Designing a minibinder against an MgtE intracellular domain protein

The surface the binder covers is mostly helical, with hydrophobic side chains lying among charged ones. It belongs to a magnesium transporter MgtE intracellular domain-containing protein from Candidatus Woesebacteria.

The target sequence: MSKLFYDHLITLDNLEREISKITETPEEKEEIWQIIDEMVHHRVLGCILDRLPKEHHHQFLSLFYECPYDEKILQFIEELVEDDIEDLIKKETKVFSQEILQEIFRKG

The starting binder, 64 residues long: MSERERDERLRRRGEEFLRENPGVNPEFFRRELDSVLLLAEVSGVDVGEEAFERFLRLYRRLLQ

Backbone model:
């Protein structure tokens, strides 16, 4: 069951593959993914809120908290944001994936 | 207490965290902190020290 309205815009398959190479147990992998999932959530919502006019922030959050998987949330955002928000979300999560891999695999 | 005063306290705690954890990339951490603070401001949720400390603890575990 879909959890969030933006899930179809992001892919973390490459990140998951790389993380699996360095984790020894399913418990370690799950712990890492919980943290990553929280960070992705922060980055996507932050990306939206940075571009959505402040007078609409309350309505966006109300829609999101009432039904977080609703396709109408993206429609609402796209009507109010001049930028291509779907493209921005895709780019932001791609950048995030590259940055987190760089941090996790940093040996010095 | 204003949002500015709360944000300053949390950012100061974040800088303390960076000093305590020299292996953490400061630019990467600060971008995450910016996102957390923005969400708290817009949500109207008061980010308490307890919740912020949980975030810092999870963040450190990710980078160990």
């Amino acid at each position: 069951m879909s959890k969030l309205f933006y899930d179809h815009l992001i892919t973390l398959d490459n990140l998951e593959r790389e993380i699996s190479k360095i984790t020894e147990t399913p418990e370690e992998k799950e712990e890492i993914w919980q943290i990553i999932d929280e960070m992705v959530h922060h980055r996507v919502l932050g990306c939206i809120l940075d571009r959505l006019p402040k007078e609409h922030h309350h309505q966006f959050l109300s829609l999101f908290y009432e039904c977080p998987y609703d396709e109408k949330i993206l429609q609402f955002i796209e009507e109010l944001v001049e930028d291509d928000i779907e493209d921005l979300i895709k780019k932001e999560t791609k950048v995030f994936s590259q940055e987190i891999l760089q941090e996790i695999f940093r040996k010095g | 207490m204003s949002e500015r005063e709360r944000d300053e306290r949390l950012r100061r705690r974040g800088e303390e965290f960076l000093r305590e954890n020299p292996g953490v990339n400061p630019e990467f951490f600060r971008r995450e902190l910016d996102s957390v603070l923005l969400l708290a401001e817009v949500s109207g949720v008061d980010v308490g020290e307890e919740a912020f400390e949980r975030f810092l603890r999870l963040y450190r575990r990710l980078l160990q």

Every structure and binding change here is computed, and none is measured. Each round makes mutations in the template, meaning the best binder so far.

Does p.Phe28Gln + p.Val42Met outperform the starting binder in predicted binding? Both positions lie in the binder's second helix, and their contacts are unknown because the starting binder cannot be placed reliably. No, it underperforms and is dropped. Its placement is just as uncertain, so contacts offer no explanation.

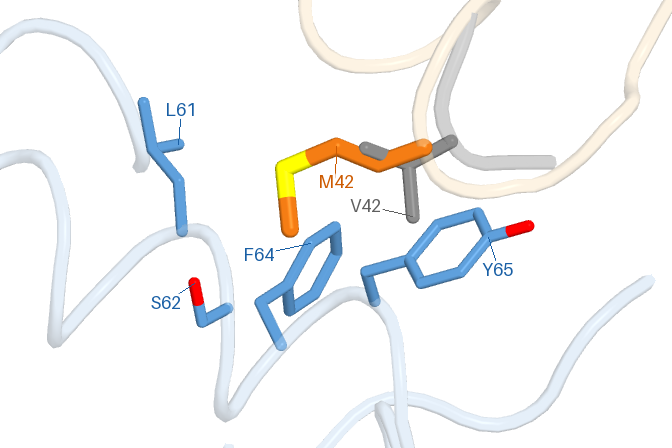
p.Val42Met near target Leu61, Ser62, Phe64 and Tyr65, with the old binder laid onto the new pose, the old side chain gray, the new one orange and target residues blue. Only one of the repeated predictions is pictured each time, with dashes for its possible hydrogen bonds; only those that persist from model to model count as bonds in the text.

Should p.Glu32Gln + p.Leu58Phe + p.Gln64Arg be prioritized for making? These sit in the binder's second helix, third helix and tail, with no dependable contacts yet. Yes, predicted binding rises, and this becomes the template. A defined pose appears: binder Gln32 hydrogen bonds to target Arg43 and the Met39 backbone, binder Phe58 rests on target Ile36, Met39 and Ile100, and binder Arg64 pairs with target Glu28 and bonds through its backbone to target Lys107. Directional bonds and a buried ring plausibly fix the pose, but no single mutation can take the credit.

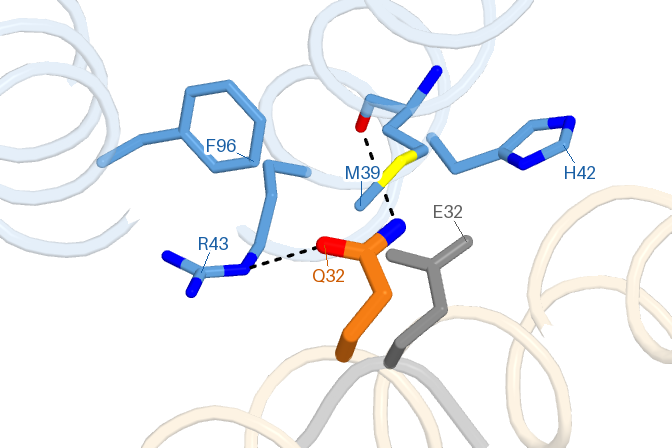
p.Glu32Gln with target Met39, His42, Arg43 and Phe96.

Would p.Phe28Leu be preferred for engaging the target? The binder's ring spreads over target Met39, Phe96, Glu99, Ile100 and Glu103. No, the template is predicted to bind better and stays. Of these, leucine reaches only Glu99 and Ile100, and contacts shift elsewhere too. It probably fits this patch less well than the ring does.

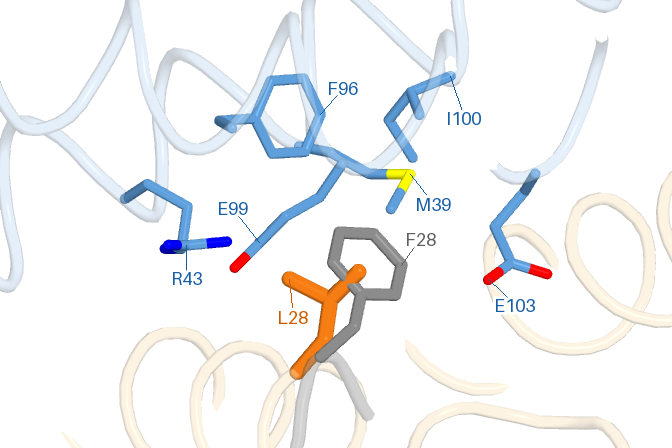
p.Phe28Leu with target Met39, Arg43, Phe96, Glu99, Ile100 and Glu103.

Is p.Leu38Arg a predicted gain, a loss or neutral? This leucine, in the binder's second helix, lies against target Gly46, Leu49 and Asp50. It is a loss and is discarded. Arginine forms a salt bridge with target Asp50 but leaves Leu49. An exposed charge pair may be poor compensation for hydrophobic contact.

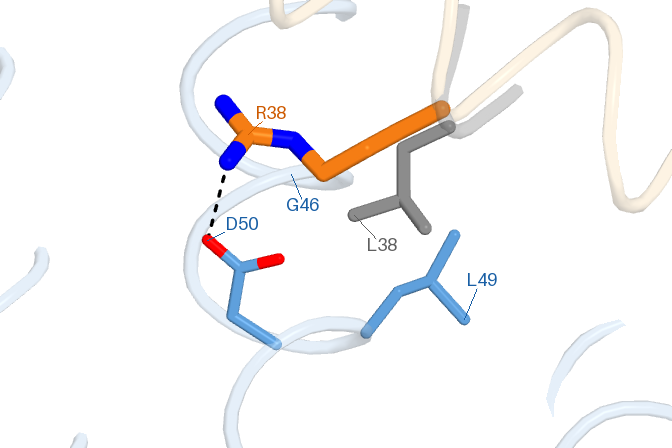
p.Leu38Arg with target Gly46, Leu49 and Asp50.

Is predicted binding diminished by p.Leu63Glu? Near the end of the binder's third helix, the leucine touches target Glu103, Ile104 and Lys107, with a backbone hydrogen bond to the last. No, it is enhanced, and the mutation is kept. Glutamate makes no lasting contact, while binder Phe58 picks up target Glu103. Releasing the helix end may let the rest settle, though the contacts do not clearly explain the gain.

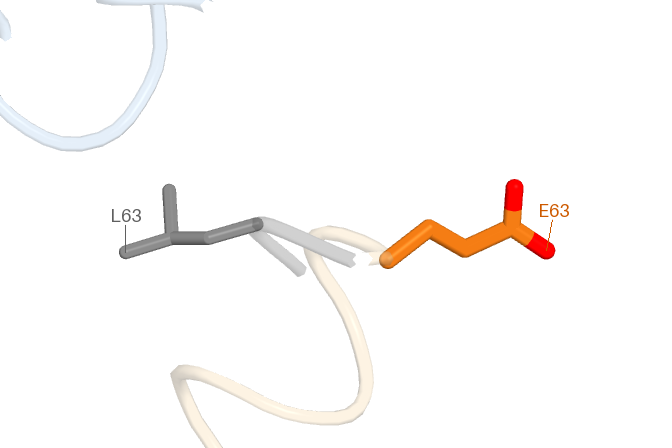
p.Leu63Glu, with the old binder laid onto the new pose and no target residue close enough to draw.

What does p.Arg31Asn + p.Leu38Phe do to predicted binding? Binder Arg31, in the second helix, forms a salt bridge with target Glu99 while lying near the like charge of target Arg43, and binder Leu38 touches target Gly46 and Leu49. The pair impairs binding and is dropped. Asparagine only grazes target Arg43, whereas phenylalanine keeps leucine's partners. The missing salt bridge is a likely cause, but the ring's bulk could also contribute.

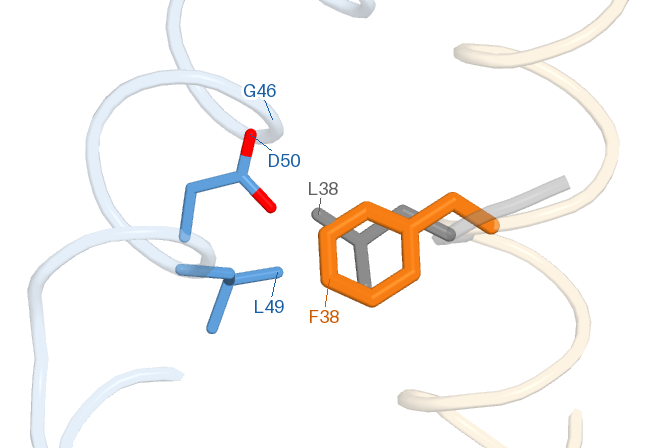
p.Leu38Phe with target Gly46, Leu49 and Asp50.

Does p.Leu39Val outperform the template? This second-helix leucine leans on target His42. Yes, it is predicted to bind better and becomes the template. Valine touches target Leu45 as well as His42, and binder Arg31 now rests against target Arg43. The shorter side chain may let the helices sit closer together.

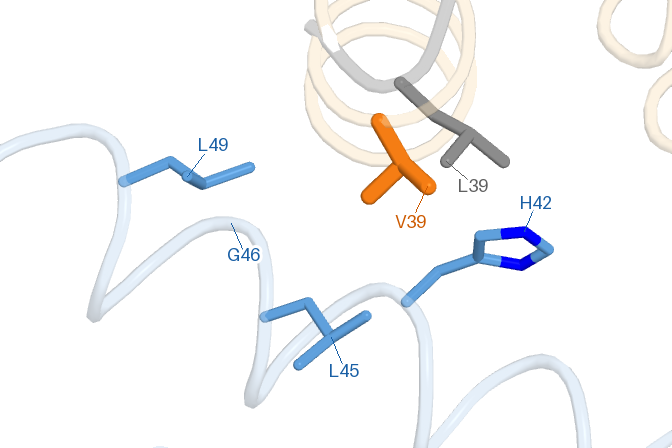
p.Leu39Val with target His42, Leu45, Gly46 and Leu49.

Does p.Phe29Leu + p.Ser35Thr + p.Leu62Ala deserve priority? Binder Phe29 has no regular target partner, binder Ser35 sits against target His42 and Arg43, and binder Leu62 meets target Ile104. No, predicted binding falls sharply, and the template stands. All three replacements keep the same pattern of contacts, but binder Phe28 loses target Met39 and binder Arg31 stops resting on target Arg43. Crowding by threonine, thinner packing by alanine or a loosened binder core could each be responsible.

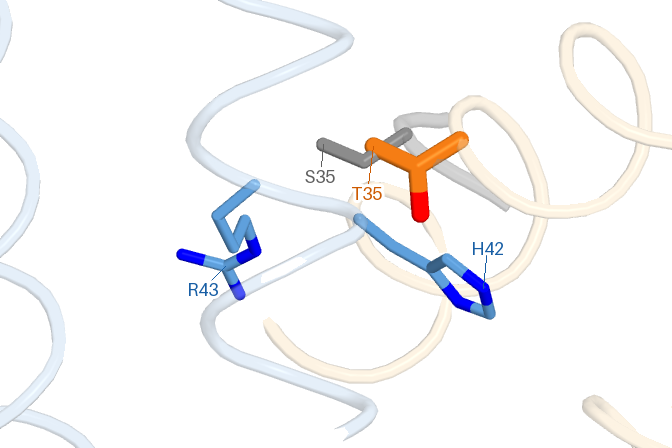
p.Ser35Thr with target His42 and Arg43.

Would p.Asn25Ser be preferred over the template? The asparagine, in the loop before the binder's second helix, hydrogen bonds through its backbone to target Glu103. No, neither is predicted to bind appreciably better, so asparagine stays. Serine keeps the bond, which presumably depends little on the side chain.

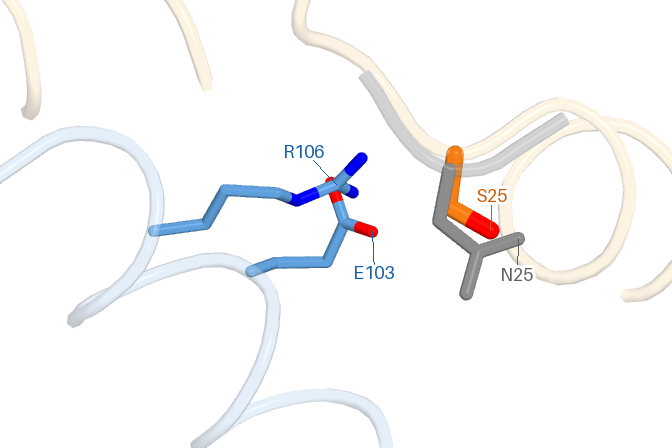
p.Asn25Ser with target Glu103 and Arg106.

Does p.Val24Pro + p.Val42Phe count as a predicted gain, a loss or neutral? Binder Val24, in that same loop, only brushes target Glu103, and binder Val42 contacts target His57 and Leu61. It is a large loss and is discarded. The binder can no longer be placed reliably. Proline restricts the backbone and may distort the loop, but the two mutations cannot be separated here.

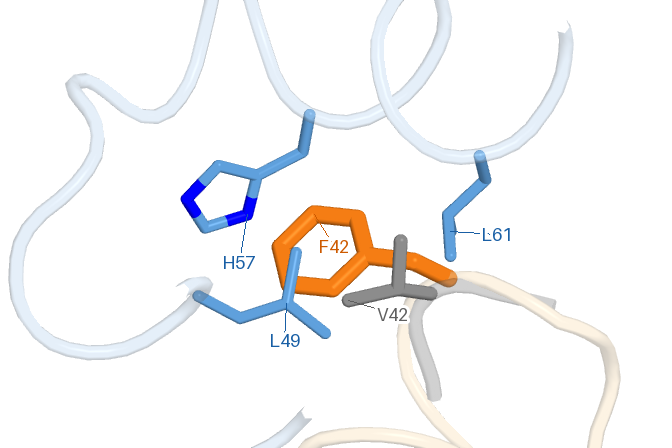
p.Val42Phe with target Leu49, His57 and Leu61.

Does p.Leu62Met diminish predicted binding? The leucine, in the binder's third helix, touches target Ile104. No, binding is about unchanged, and leucine is retained. Methionine also reaches target Ile22 and Ile32, but the cost of ordering its flexible chain may cancel the benefit.

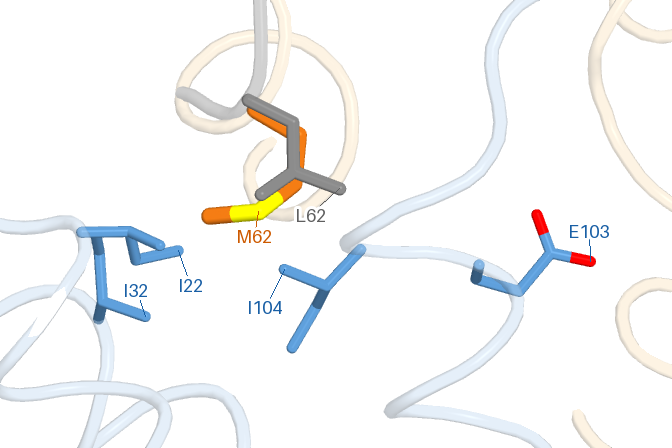
p.Leu62Met with target Ile22, Ile32, Glu103 and Ile104.

How does p.Ser35Gln + p.Tyr59Arg affect predicted binding? Binder Ser35 adjoins target His42 and Arg43, and binder Tyr59, in the third helix, just skims target Glu103. The pair impairs binding severely and is dropped. Glutamine extends to target Gly46, and arginine gains a salt bridge and a hydrogen bond with target Glu103, but binder Phe58 loses target Glu103 and Ile104 while gaining Ile32. Both enlargements of binder Ser35 have accompanied large losses, suggesting tight space, although neither is tested alone.

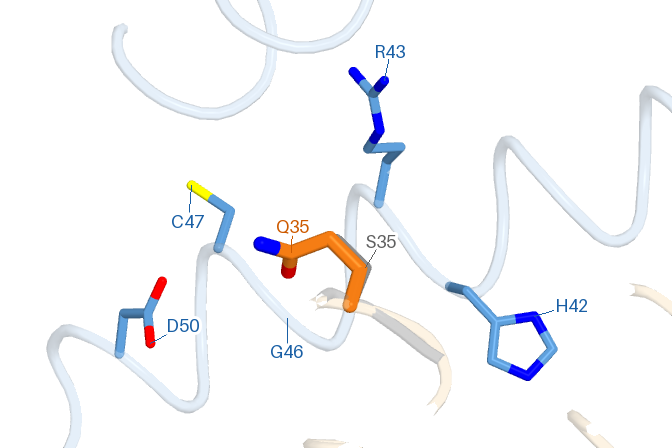
p.Ser35Gln with target His42, Arg43, Gly46, Cys47 and Asp50.

Does p.Gly23Lys outperform the template? This loop glycine makes a backbone hydrogen bond to target Arg106. No, they perform alike in the prediction, and glycine stays. Lysine preserves the bond and adds no contact, so the backbone again seems to do the work.

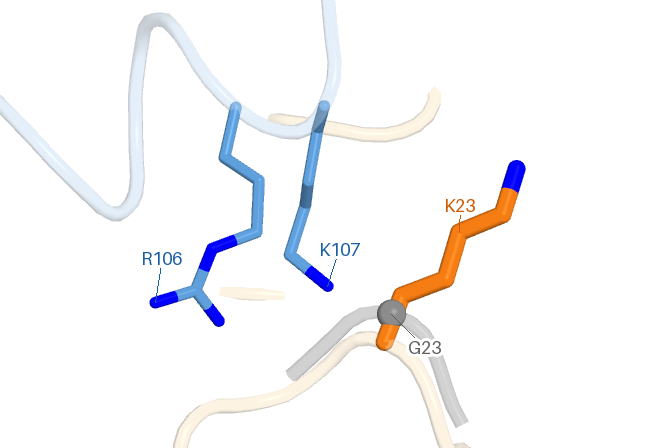
p.Gly23Lys with target Arg106 and Lys107.

Should p.Val42Tyr be prioritized? The valine, late in the binder's second helix, meets target His57 and Leu61. There is no particular reason to, since predicted binding hardly changes, and valine remains. Tyrosine keeps both partners, hydrogen bonds to target His57 and reaches His58. A ring apparently fits here, which makes proline the likelier cause of the earlier loss with p.Val24Pro + p.Val42Phe.

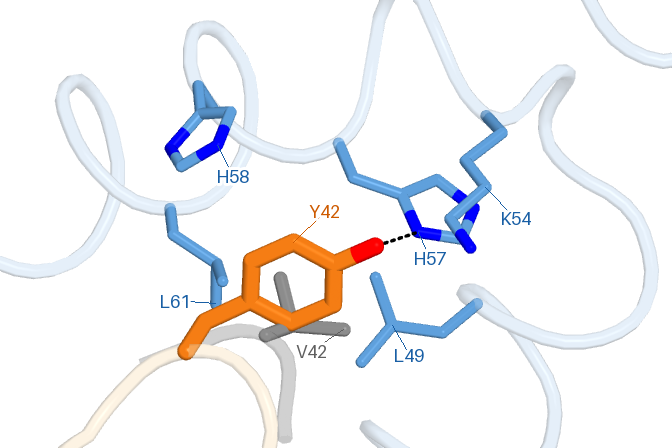
p.Val42Tyr with target Leu49, Lys54, His57, His58 and Leu61.

Would p.Gln32Lys be preferred for engaging the target? The binder's glutamine lies on target Met39 and hydrogen bonds to its backbone and to target Arg43. No, the template is predicted to bind far better and stays. With lysine, no dependable pose is found. Glutamine's neutral amide can both donate and accept hydrogen bonds, whereas lysine only donates and would probably be repelled by target Arg43.

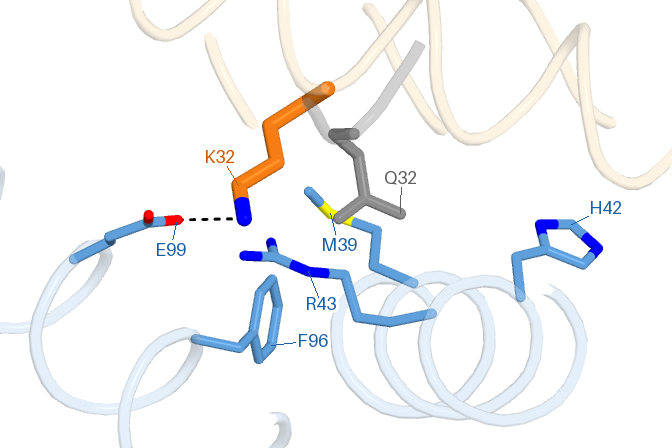
p.Gln32Lys with target Met39, His42, Arg43, Phe96 and Glu99.

Is p.Val36Ile + p.Glu63Arg a gain, a loss or neutral for predicted binding? Binder Val36, in the second helix, touches target His42, while binder Glu63 has no lasting partner. It is a gain, and both mutations are carried forward. Isoleucine still contacts target His42, and arginine stays free. Fuller packing or a more suitable overall charge could help, but the contacts do not decide it.

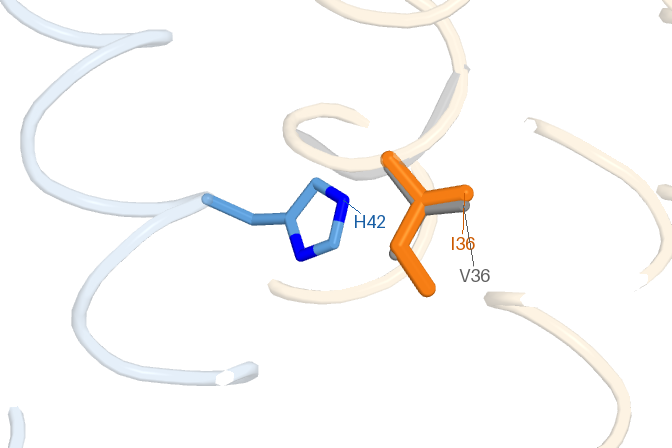
p.Val36Ile with target His42.

Is predicted binding diminished by p.Glu5Ala + p.Asn25Phe? Binder Glu5, in the first helix, has no steady partner, and binder Asn25 makes its backbone bond to target Glu103. No, it is about the same, and the template is unchanged. Alanine stays clear of the target, while phenylalanine keeps the bond and lies across target Gln102, Glu103 and Arg106. Covering these polar residues with a ring seems to offer little.

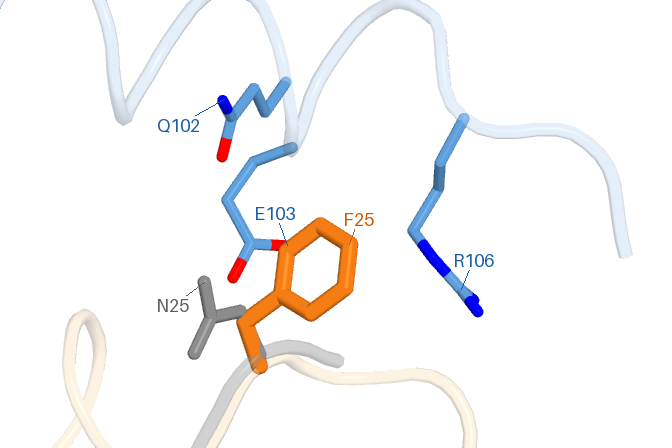
p.Asn25Phe with target Gln102, Glu103 and Arg106.

What does p.Phe28Ile + p.Arg57Glu do to predicted binding? Binder Phe28 spans target Met39, Phe96, Glu99, Ile100 and Glu103, and binder Arg57, in the third helix, forms a salt bridge with target Glu31. The pair enhances binding and becomes the template. Isoleucine touches target Glu99, Gln102 and Glu103, glutamate rests on target Ile35, and binder Arg54, Tyr59 and Leu62 gain target Ile35, Glu103 and Ile32, respectively. The third helix may seat better. Since leucine at binder position 28 was predicted to hurt, this is no general case for shrinking the ring, and either mutation could be responsible.

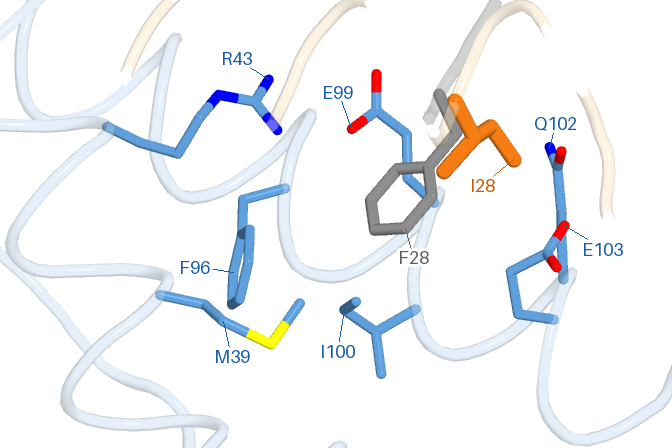
p.Phe28Ile with target Met39, Arg43, Phe96, Glu99, Ile100, Gln102 and Glu103.

Does p.Asp7Arg + p.Phe55Val outperform the template? Binder Asp7, in the first helix, has no regular target contact, and binder Phe55, in the third, touches target Met39. Yes, it is predicted to bind better, and both mutations are kept. Arginine stays free and valine still meets target Met39. Binder Leu62 trades target Ile32 for Glu103, and binder Gln32 loses its hydrogen bond to target Arg43. These changes do not explain the gain, though reduced crowding or the added positive charge might.

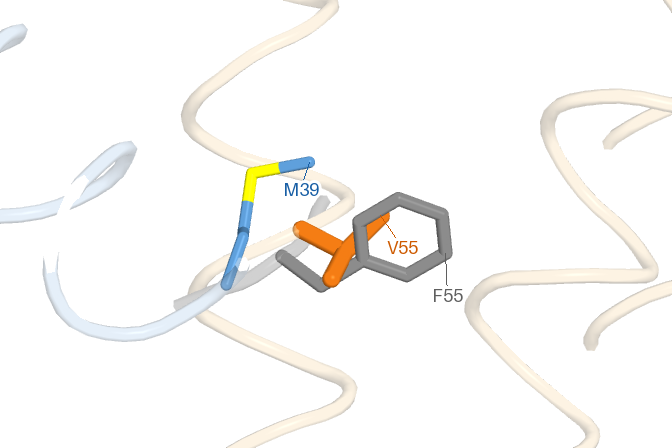
p.Phe55Val with target Met39.

That variant is the best overall, with a confidently modelled interface and far better predicted binding than the start.

Its sequence: MSERERRERLRRRGEEFLRENPGVNPEIFRRQLDSILLVAEVSGVDVGEEAFERVLEFYRRLRR

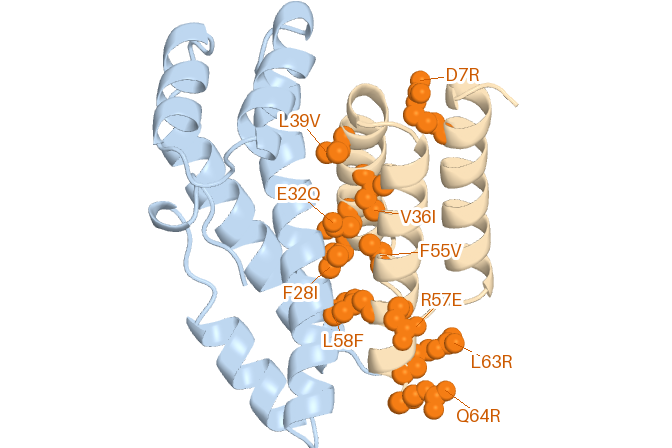
The final complex, with the target pale blue, the binder pale orange and side chains that differ from the start as orange spheres.

The predictions favor a binder that lays its second and third helices across the target. At the center, they favor a neutral amide at binder position 32, bonded to the target Met39 backbone, and phenylalanine at binder position 58, covering target Ile32, Ile36, Met39 and Ile100. Aliphatic side chains at binder positions 36, 38, 39 and 55 suit the target stretch from Met39 to Leu49, with a small serine at binder position 35. Binder position 62 takes leucine or methionine against target Ile104. Arginines at binder positions 31, 54 and 61 pair with target Glu99, Glu38 and Glu31, respectively. The binder's loop bonds through its backbone and tolerates different side chains at positions 23 and 25.

The predictions disfavor lysine at binder position 32, arginine at 38, and leucine at 28 or 63. With less certainty, they also argue against proline at 24, enlarging 35 and removing the arginine at 31. Extra contacts alone often bring no predicted benefit on this target.